Reading an antibody interface, edit by edit

The target is a DUF4625 domain-containing protein from Bacteroidota, possibly just one domain of it.

Target sequence: MRYFIVLLSITLITFSCTKPNHTPEGPTDVRIRNITDQDFSNVFVDTGGGNHNYGNIAAGDETGYHRFEKAYPDAEVTVMINGEEYTTGKQDYTFATYIGPDKITYEVYILNPGQKKLAVDIILEGPIEDK

Starting antibody Fv, numbered sequentially along each chain: VH: EVKLEESGGGLVQPGGSMKLSCAASGFDFEDNNMDWVRQSPEKGLEWVAEIYDKSSGYAIHYAESVKGRFTVSRDDSKSSVYLQMNSLRAEDTGIYYCSGKKQYYWGQGTLVTVSA VL: QVVLTQSPGIMSASPGEKVTITCSASSSKRETYWFQQKPGTSPKLWIYSRSNLASGVPARFRGSGSGTSYSLTISRMEAEDAATYYCQQKYLGIKTFGGGTKLEIK

Backbone model:
Amino acid sequence: MRYFIVLLSITLITFSCTKPNHTPEGPTDVRIRNITDQDFSNVFVDTGGGNHNYGNIAAGDETGYHRFEKAYPDAEVTVMINGEEYTTGKQDYTFATYIGPDKITYEVYILNPGQKKLAVDIILEGPIEDK
Amino acid sequence: EVKLEESGGGLVQPGGSMKLSCAASGFDFEDNNMDWVRQSPEKGLEWVAEIYDKSSGYAIHYAESVKGRFTVSRDDSKSSVYLQMNSLRAEDTGIYYCSGKKQYYWGQGTLVTVSA
Amino acid sequence: QVVLTQSPGIMSASPGEKVTITCSASSSKRETYWFQQKPGTSPKLWIYSRSNLASGVPARFRGSGSGTSYSLTISRMEAEDAATYYCQQKYLGIKTFGGGTKLEIK
């Protein structure tokens, strides 16, 4: 009788005290790929979990990876093209979850050239490499 | 309470035109992209178009199957998105849904029948 | 354009069975979304960004995959899980659905 009550108490405490296991939120290694025919300069990226300036990315080129603490599937990206600023604008992360400990590529393309807007598509490259 | 309500569907002859409407409420419509998605028994779900929000310059993407025939537009003051369909074909027959906020919200759909 | 091939097209499962639905993509490493649709209702976002459950989705559902192959798994089938499931990917602003998998309860 007492063992049954203790088991029930332990079970209830375990259910009420334990949080669900969640995938770690990071770190995330992020590279940028310029899939346009325009050279980018002053490439600034905010993943929603950190920011970094990747410098210049020629048309069709990509960067190496930079390690962020966390990254969303979308990012705020700002570049200069021929002296003019192009941007994704602010991103809405409602209902979004951090990518987790993965390597990703943000592919950047021009969404609307008249209003100088960019968009990002993500490539999930695979698990992050420790060390 | 989020609601998306499609309207404007019905019977139309091939080569005809039709305009669908979707009225949205209960979320920040002006800050979100909106999609049109159609469904038929033969093809299942088929994405049709996306119109981006104001901060993205109201950019638009179309499925190749509708490009040049369909035009999406929006009116943020009425929280509404529209789909103008021209040169309709039998294969455009289906239920047309609007969807918003990264496809979390869906309307109930409006039936479009393209038949002689 | 991305081509998504779902497998199987139709399947049945008894309560308690493990169910796996597969989505094969012509493009590699893209984000994958899953939608559930029951007869007479609108689609519901079910799984986003490959493996994340949408709000209200039971924990028995799991999304996984890499490269060109992605799966939706139900650890133990329940009657309410009978529905048609669609995968979706986005590439350069163009969204594509798979052909759907109709899951029936035995």

Every structure and outcome here comes from computation, with nothing measured at the bench.

The starting antibody is our first template. VH S56 grazes target T88, L111, N112 and K117, while VH A59 rests against L111. What does VH S56G + VH A59D do?

Prediction: The design ranks far worse, with no reliable docking arrangement. Aspartate beside a hydrophobic leucine may be costly, or glycine may loosen the loop.

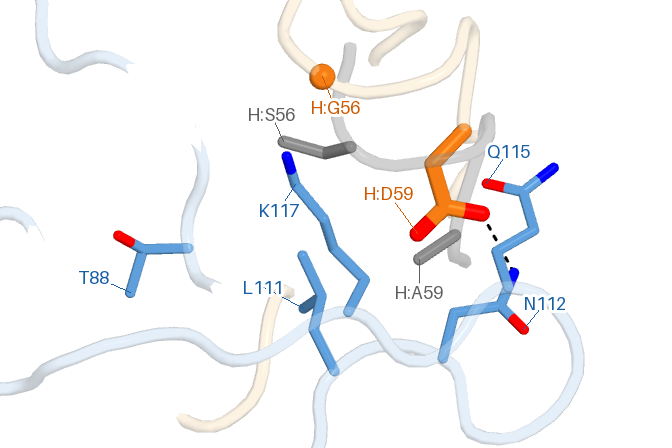
VH S56G + VH A59D near target L111, N112 and K117, with old side chains gray, new ones orange and target residues blue. These views use one predicted model apiece and draw its polar contacts as dashes; some don't hold up in repeat predictions, and the text doesn't count them.

VH Y52 lies against target L111. VL L92 touches target I35 and Y109, and its backbone hydrogen-bonds to D121. How does VH Y52W + VL L92K fare?

Prediction: It ranks better and becomes the template. The tryptophan reaches target A119 as well as L111, while the lysine keeps the leucine's contacts. Broader hydrophobic coverage may help, as may positive charge near D121.

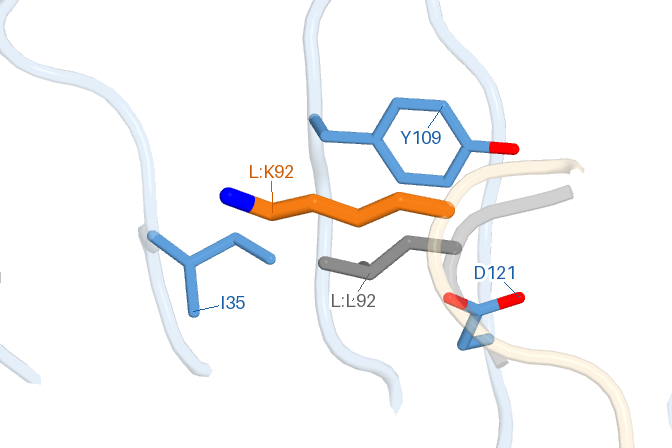
VL L92K beside target I35, Y109 and D121.

VH K101 forms a salt bridge with target D92 and touches T94 and F95. VL E31 meets target I122, and the VL G93 backbone hydrogen-bonds to Y109. What follows from VH K101Y + VL E31Y + VL G93M?

Prediction: Predicted affinity falls steeply, and the complex has no dependable structure. Tyrosine cannot replace lysine in a salt bridge, though crowding at either VL position could also be responsible.

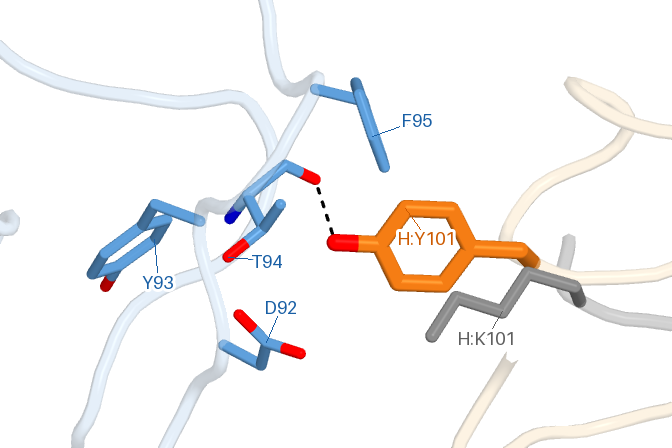
VH K101Y beside target D92, T94 and F95.

VH S55 hydrogen-bonds to target K117, and VL R30 pairs with target E107 while touching I123. Where does VH S55D + VL R30L land?

Prediction: Predicted affinity rises, and both edits enter the template. Neither new side chain makes much contact, but VL Y91 now hydrogen-bonds to target E107 and packs against E107 and D121. Removing the arginine may let this tyrosine settle in, and the aspartate may suit nearby target K117.

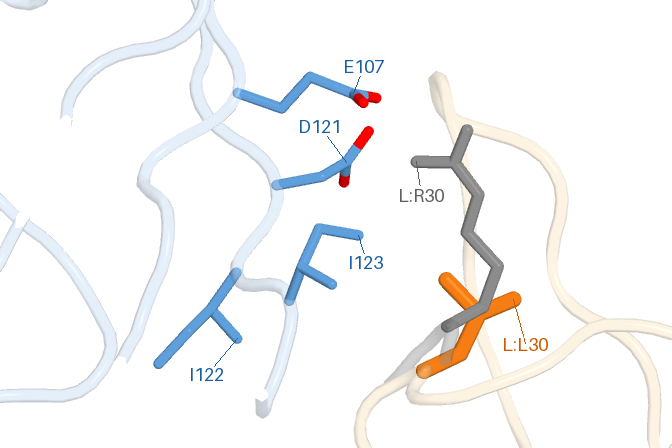
VL R30L near target E107, D121 and I123.

VH S56 now hydrogen-bonds to target N112 and K117. VL K29 lies along target I123 and L124, with a backbone hydrogen bond to L124 and a salt bridge to E125, and VL L30 brushes the same strand. What about VH S56H + VL K29H + VL L30M?

Prediction: This ranks far worse. The antibody shifts, and although VH H56 adds contacts with target T88 and L111, VL H29 retains only I123 and VL M30 makes little contact. Losing the backbone pairing with target L124 is a plausible cause.

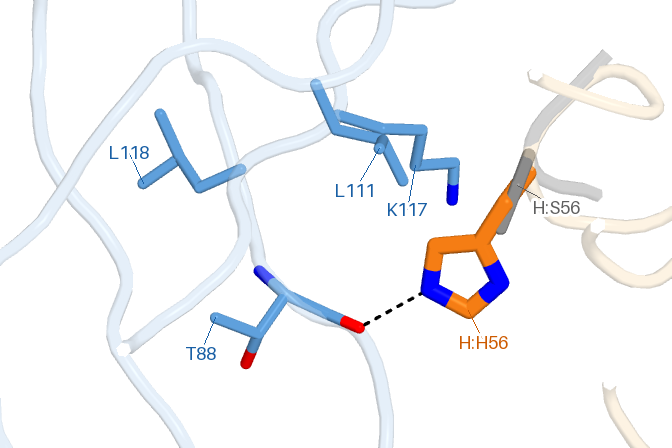
VH S56H among target T88, L111 and K117.

VL K29 holds the target strand from I123 to E125, whereas VL K90 only skims D121. How does VL K29W + VL K90Y compare with the template?

Prediction: It ranks far worse, and no trustworthy placement emerges. Two bulky rings may distort these loops, and two positive charges disappear near acidic target residues.

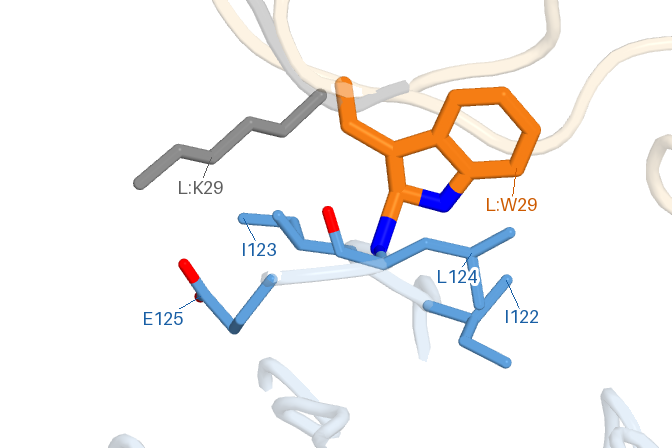
VL K29W beside target I123, L124 and E125.

The framework residue VL Y48 touches target A96 and hydrogen-bonds to T97 and the F95 backbone. VL K29 still grips the strand at target L124. What happens with VL K29M + VL Y48W?

Prediction: Predicted affinity falls. The methionine keeps only the backbone bond to target L124. The tryptophan covers target P73 and F95 through T97 but makes no hydrogen bonds, so added surface may not repay the lost polar contacts.

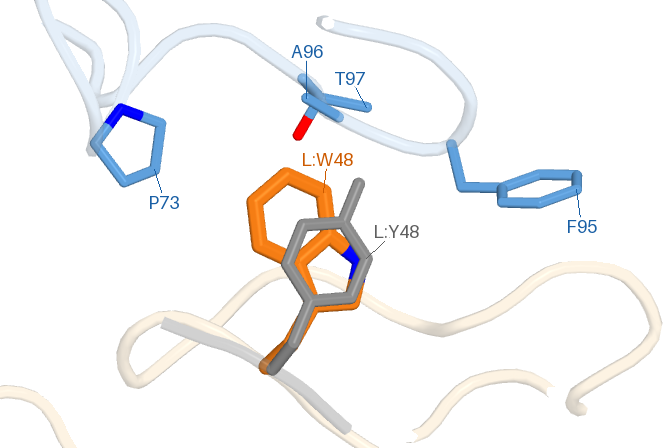
VL Y48W beside target P73, F95, A96 and T97.

VL K29 has its salt bridge to target E125, and VL R50 has one to D102 while leaning on L124. What comes of VL K29G + VL R50T?

Prediction: The ranking is about unchanged, and the template stays. The glycine preserves the backbone bond to target L124, while the threonine makes no lasting contact. Even the salt bridges from VH K101 and VH K102 to target D92 and D74 disappear. Exposed ion pairs compete with water and may add little here; the backbone pairing seems more important.

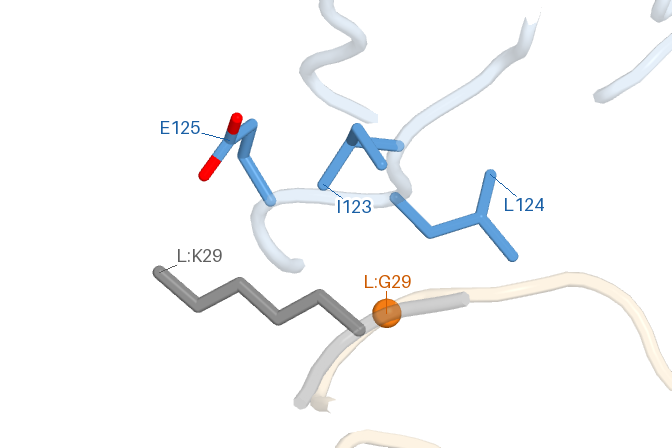
VL K29G beside target I123, L124 and E125.

VH S56 bonds to target N112 and K117, and VH G57 sits at the fringe of N112 and Q115. What would you expect from VH S56T + VH G57F?

Prediction: Predicted affinity holds roughly level, so neither edit is kept. The threonine retains the backbone bond to target N112 and touches L111, while the phenylalanine lies against Q115 and K117. VH D55 takes over the bonding to target K117, suggesting an even exchange of contacts.

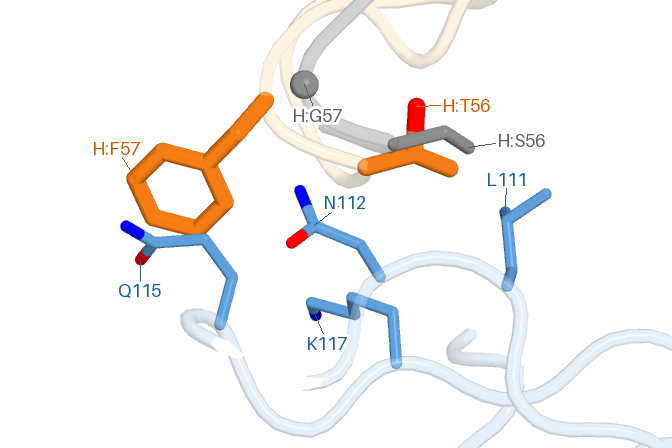
VH S56T + VH G57F near target L111, N112, Q115 and K117.

VH D55 grazes target Q115 and K117, VH Y105 rests on target F95, and VL G93 now just brushes target Y109. How does VH D55E + VH Y105N + VL G93E rank?

Prediction: Far worse, with no credible docked structure. Asparagine gives up an aromatic partner for target F95, and glutamate at VL 93 could be cramped or repelled by target D121. Either might explain the drop.

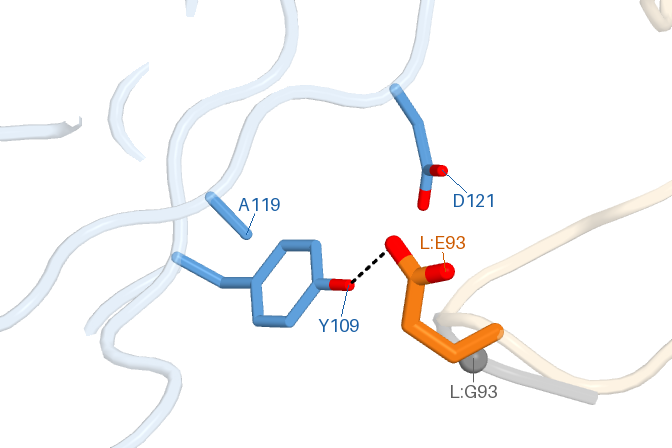
VL G93E near target Y109, A119 and D121.

VL E31 touches target I122, while VL L53 and VL A54 have no consistent contact. What is the effect of VL E31L + VL L53I + VL A54M?

Prediction: The design ranks better, and all three edits carry forward. The leucine nestles against target P73 and I122, the methionine reaches F95, and the isoleucine skims T97. VL N52 also gains a hydrogen bond to the target Y98 backbone. Matching nonpolar side chains to nonpolar surface probably helps, though no edit can be credited alone.

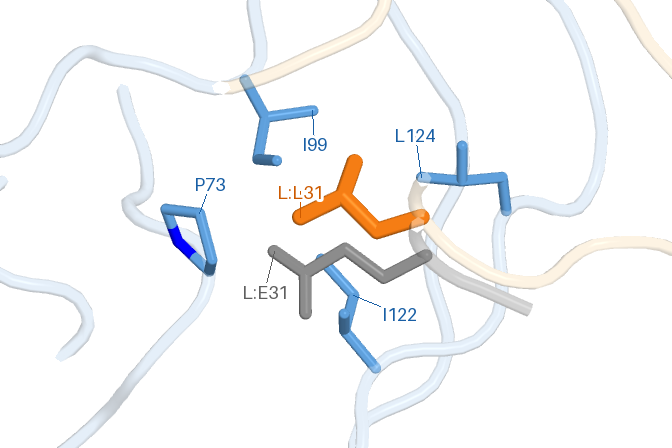
VL E31L among target P73, I99, I122 and L124.

VL L31 now sits against target P73 and I122, and VH G57 remains marginal to N112 and Q115. Where does VH G57K + VL L31F take us?

Prediction: Predicted affinity drops sharply. The phenylalanine adds target I99 and the lysine meets Q115, but hydrogen bonds from VH S56 to target N112 and from VL N52 to target T97 vanish. The ring may be too bulky, or the lysine unwelcome near target K117.

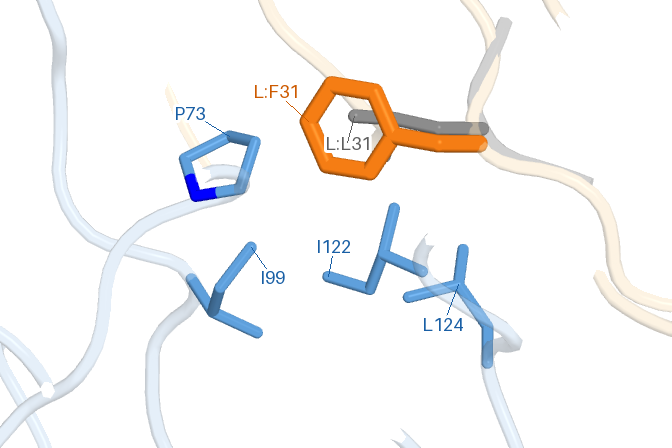
VL L31F among target P73, I99, I122 and L124.

VL L30 lightly contacts target I122 through L124, next to VL L31 on target P73 and I122. What does VL L30D + VL L31V bring?

Prediction: A far worse ranking. Neither new residue keeps a stable contact, and the antibody moves. VL K29 loses its backbone bond to target L124, and VL Y91 lets go of target E107. Valine may be too short, and aspartate may suit this hydrophobic stretch poorly.

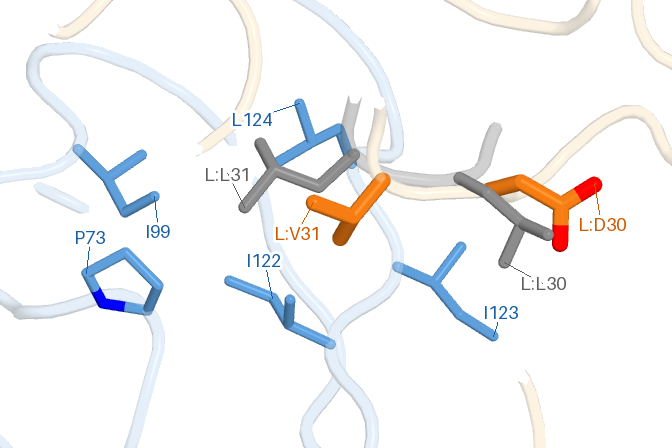
VL L30D + VL L31V near target P73, I122, I123 and L124.

VL S49 has no regular partner, unlike VL L31 with target P73 and I122. How does VL L31F + VL S49K turn out?

Prediction: It ranks worse. The phenylalanine touches target I122 and L124 but leaves P73, while the lysine packs against I99 and bonds to its backbone. VL N52 and VL M54 lose their packing against target T97 and F95, so the larger residues may displace useful neighbors.

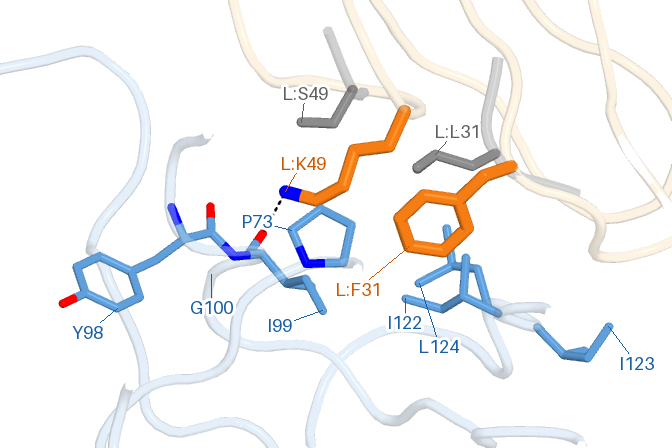
VL L31F + VL S49K near target P73, I99, I122 and L124.

VH Y104 lies against target F95. VL N52 hydrogen-bonds to target T23, T97 and the Y98 backbone. What results from VH Y104R + VL N52M?

Prediction: Predicted affinity declines. The arginine still touches target F95 and bonds to its backbone, but the methionine finds no steady partner. Losing the asparagine's hydrogen bonds is the likelier explanation.

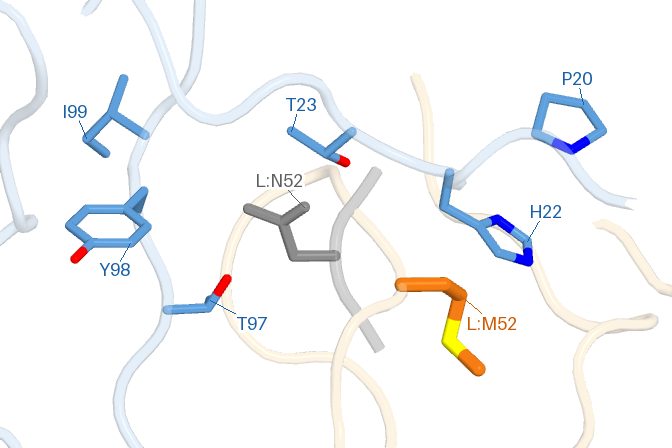
VL N52M near target T23, T97 and Y98.

Again, VL L31 contacts target P73 and I122, and VL S49 is unengaged. What about VL L31R + VL S49K?

Prediction: This design ranks far worse. The arginine touches target P73 and I122, and the lysine adds a salt bridge to D102 alongside its I99 contacts. The packing of VL N52 and VL M54 is lost once more, pointing to the shared lysine. Only VL 31 differs from the phenylalanine version, so the deeper fall probably reflects placing charge against a hydrophobic patch.

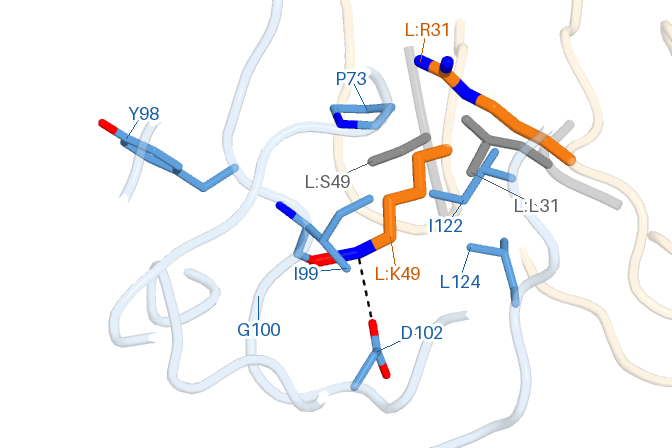
VL L31R + VL S49K near target P73, I99, D102 and I122.

VL M54 touches target F95, VL Y91 engages target E107 and D121, and VL K92 meets target Y109 with a backbone bond to D121. How does VL M54I + VL Y91K + VL K92V fare?

Prediction: Predicted affinity falls. The valine keeps its predecessor's contacts, but the isoleucine scarcely reaches target F95 and the new lysine does not engage E107. Opposite charge alone seems a poor substitute for the tyrosine's fit.

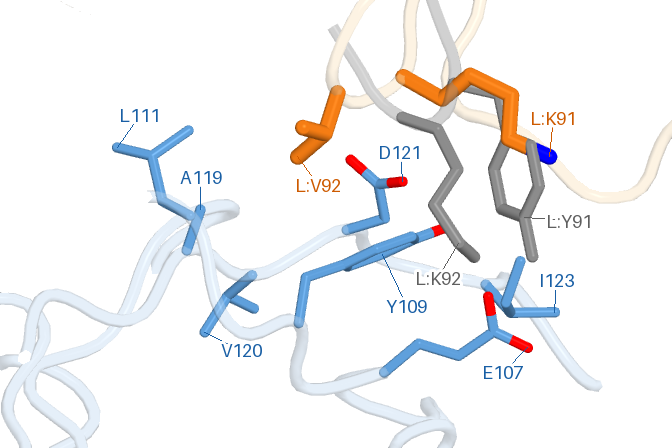
VL Y91K + VL K92V near target E107, Y109 and D121.

The best design is therefore the standing template, VH Y52W + VH S55D + VL R30L + VL E31L + VL L53I + VL A54M + VL L92K, which ranks far better than the start and has a confidently predicted interface.

Its sequence: VH: EVKLEESGGGLVQPGGSMKLSCAASGFDFEDNNMDWVRQSPEKGLEWVAEIWDKDSGYAIHYAESVKGRFTVSRDDSKSSVYLQMNSLRAEDTGIYYCSGKKQYYWGQGTLVTVSA VL: QVVLTQSPGIMSASPGEKVTITCSASSSKLLTYWFQQKPGTSPKLWIYSRSNIMSGVPARFRGSGSGTSYSLTISRMEAEDAATYYCQQKYKGIKTFGGGTKLEIK

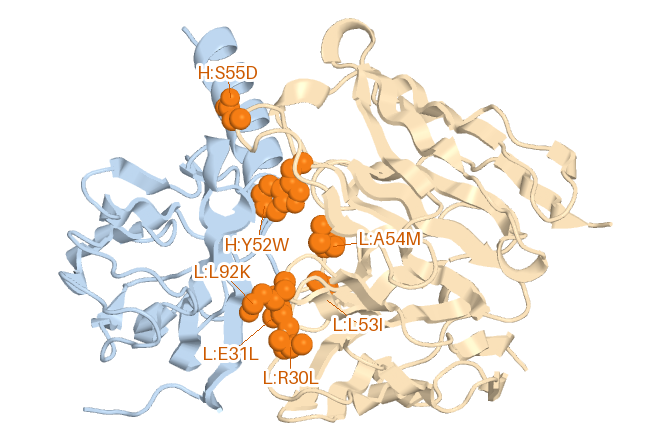
The final complex, with the target pale blue, the antibody pale orange and the changed side chains as orange spheres.

What does this target want? The predictions favor nonpolar cover in three places: leucine at VL 31 against target P73 and I122; tryptophan at VH 52 and alanine at VH 59 against target L111; and methionine at VL 54, with tyrosines at VH 104 and VH 105, around target F95. They also favor well-placed hydrogen bonds, from VL N52 to target T23, T97 and Y98, VL Y91 to target E107, VH S56 to target N112 and K117, and the backbones of VL 29 and VL 92 to target L124 and D121. The best design retains tyrosine at VL 48 and lysines at VH 101 and VH 102 facing target D92 and D74, although several salt bridges appear dispensable.

The predictions disfavor charge at VL 31, most clearly arginine, and designs with a larger or smaller hydrophobe there also rank lower. So do those with rings at VL 29, lysine at VL 49 or side chains added at VL 93. Because edits come in groups, these preferences remain inferences, but extra contacts repeatedly fail to help when they cost existing packing or hydrogen bonds.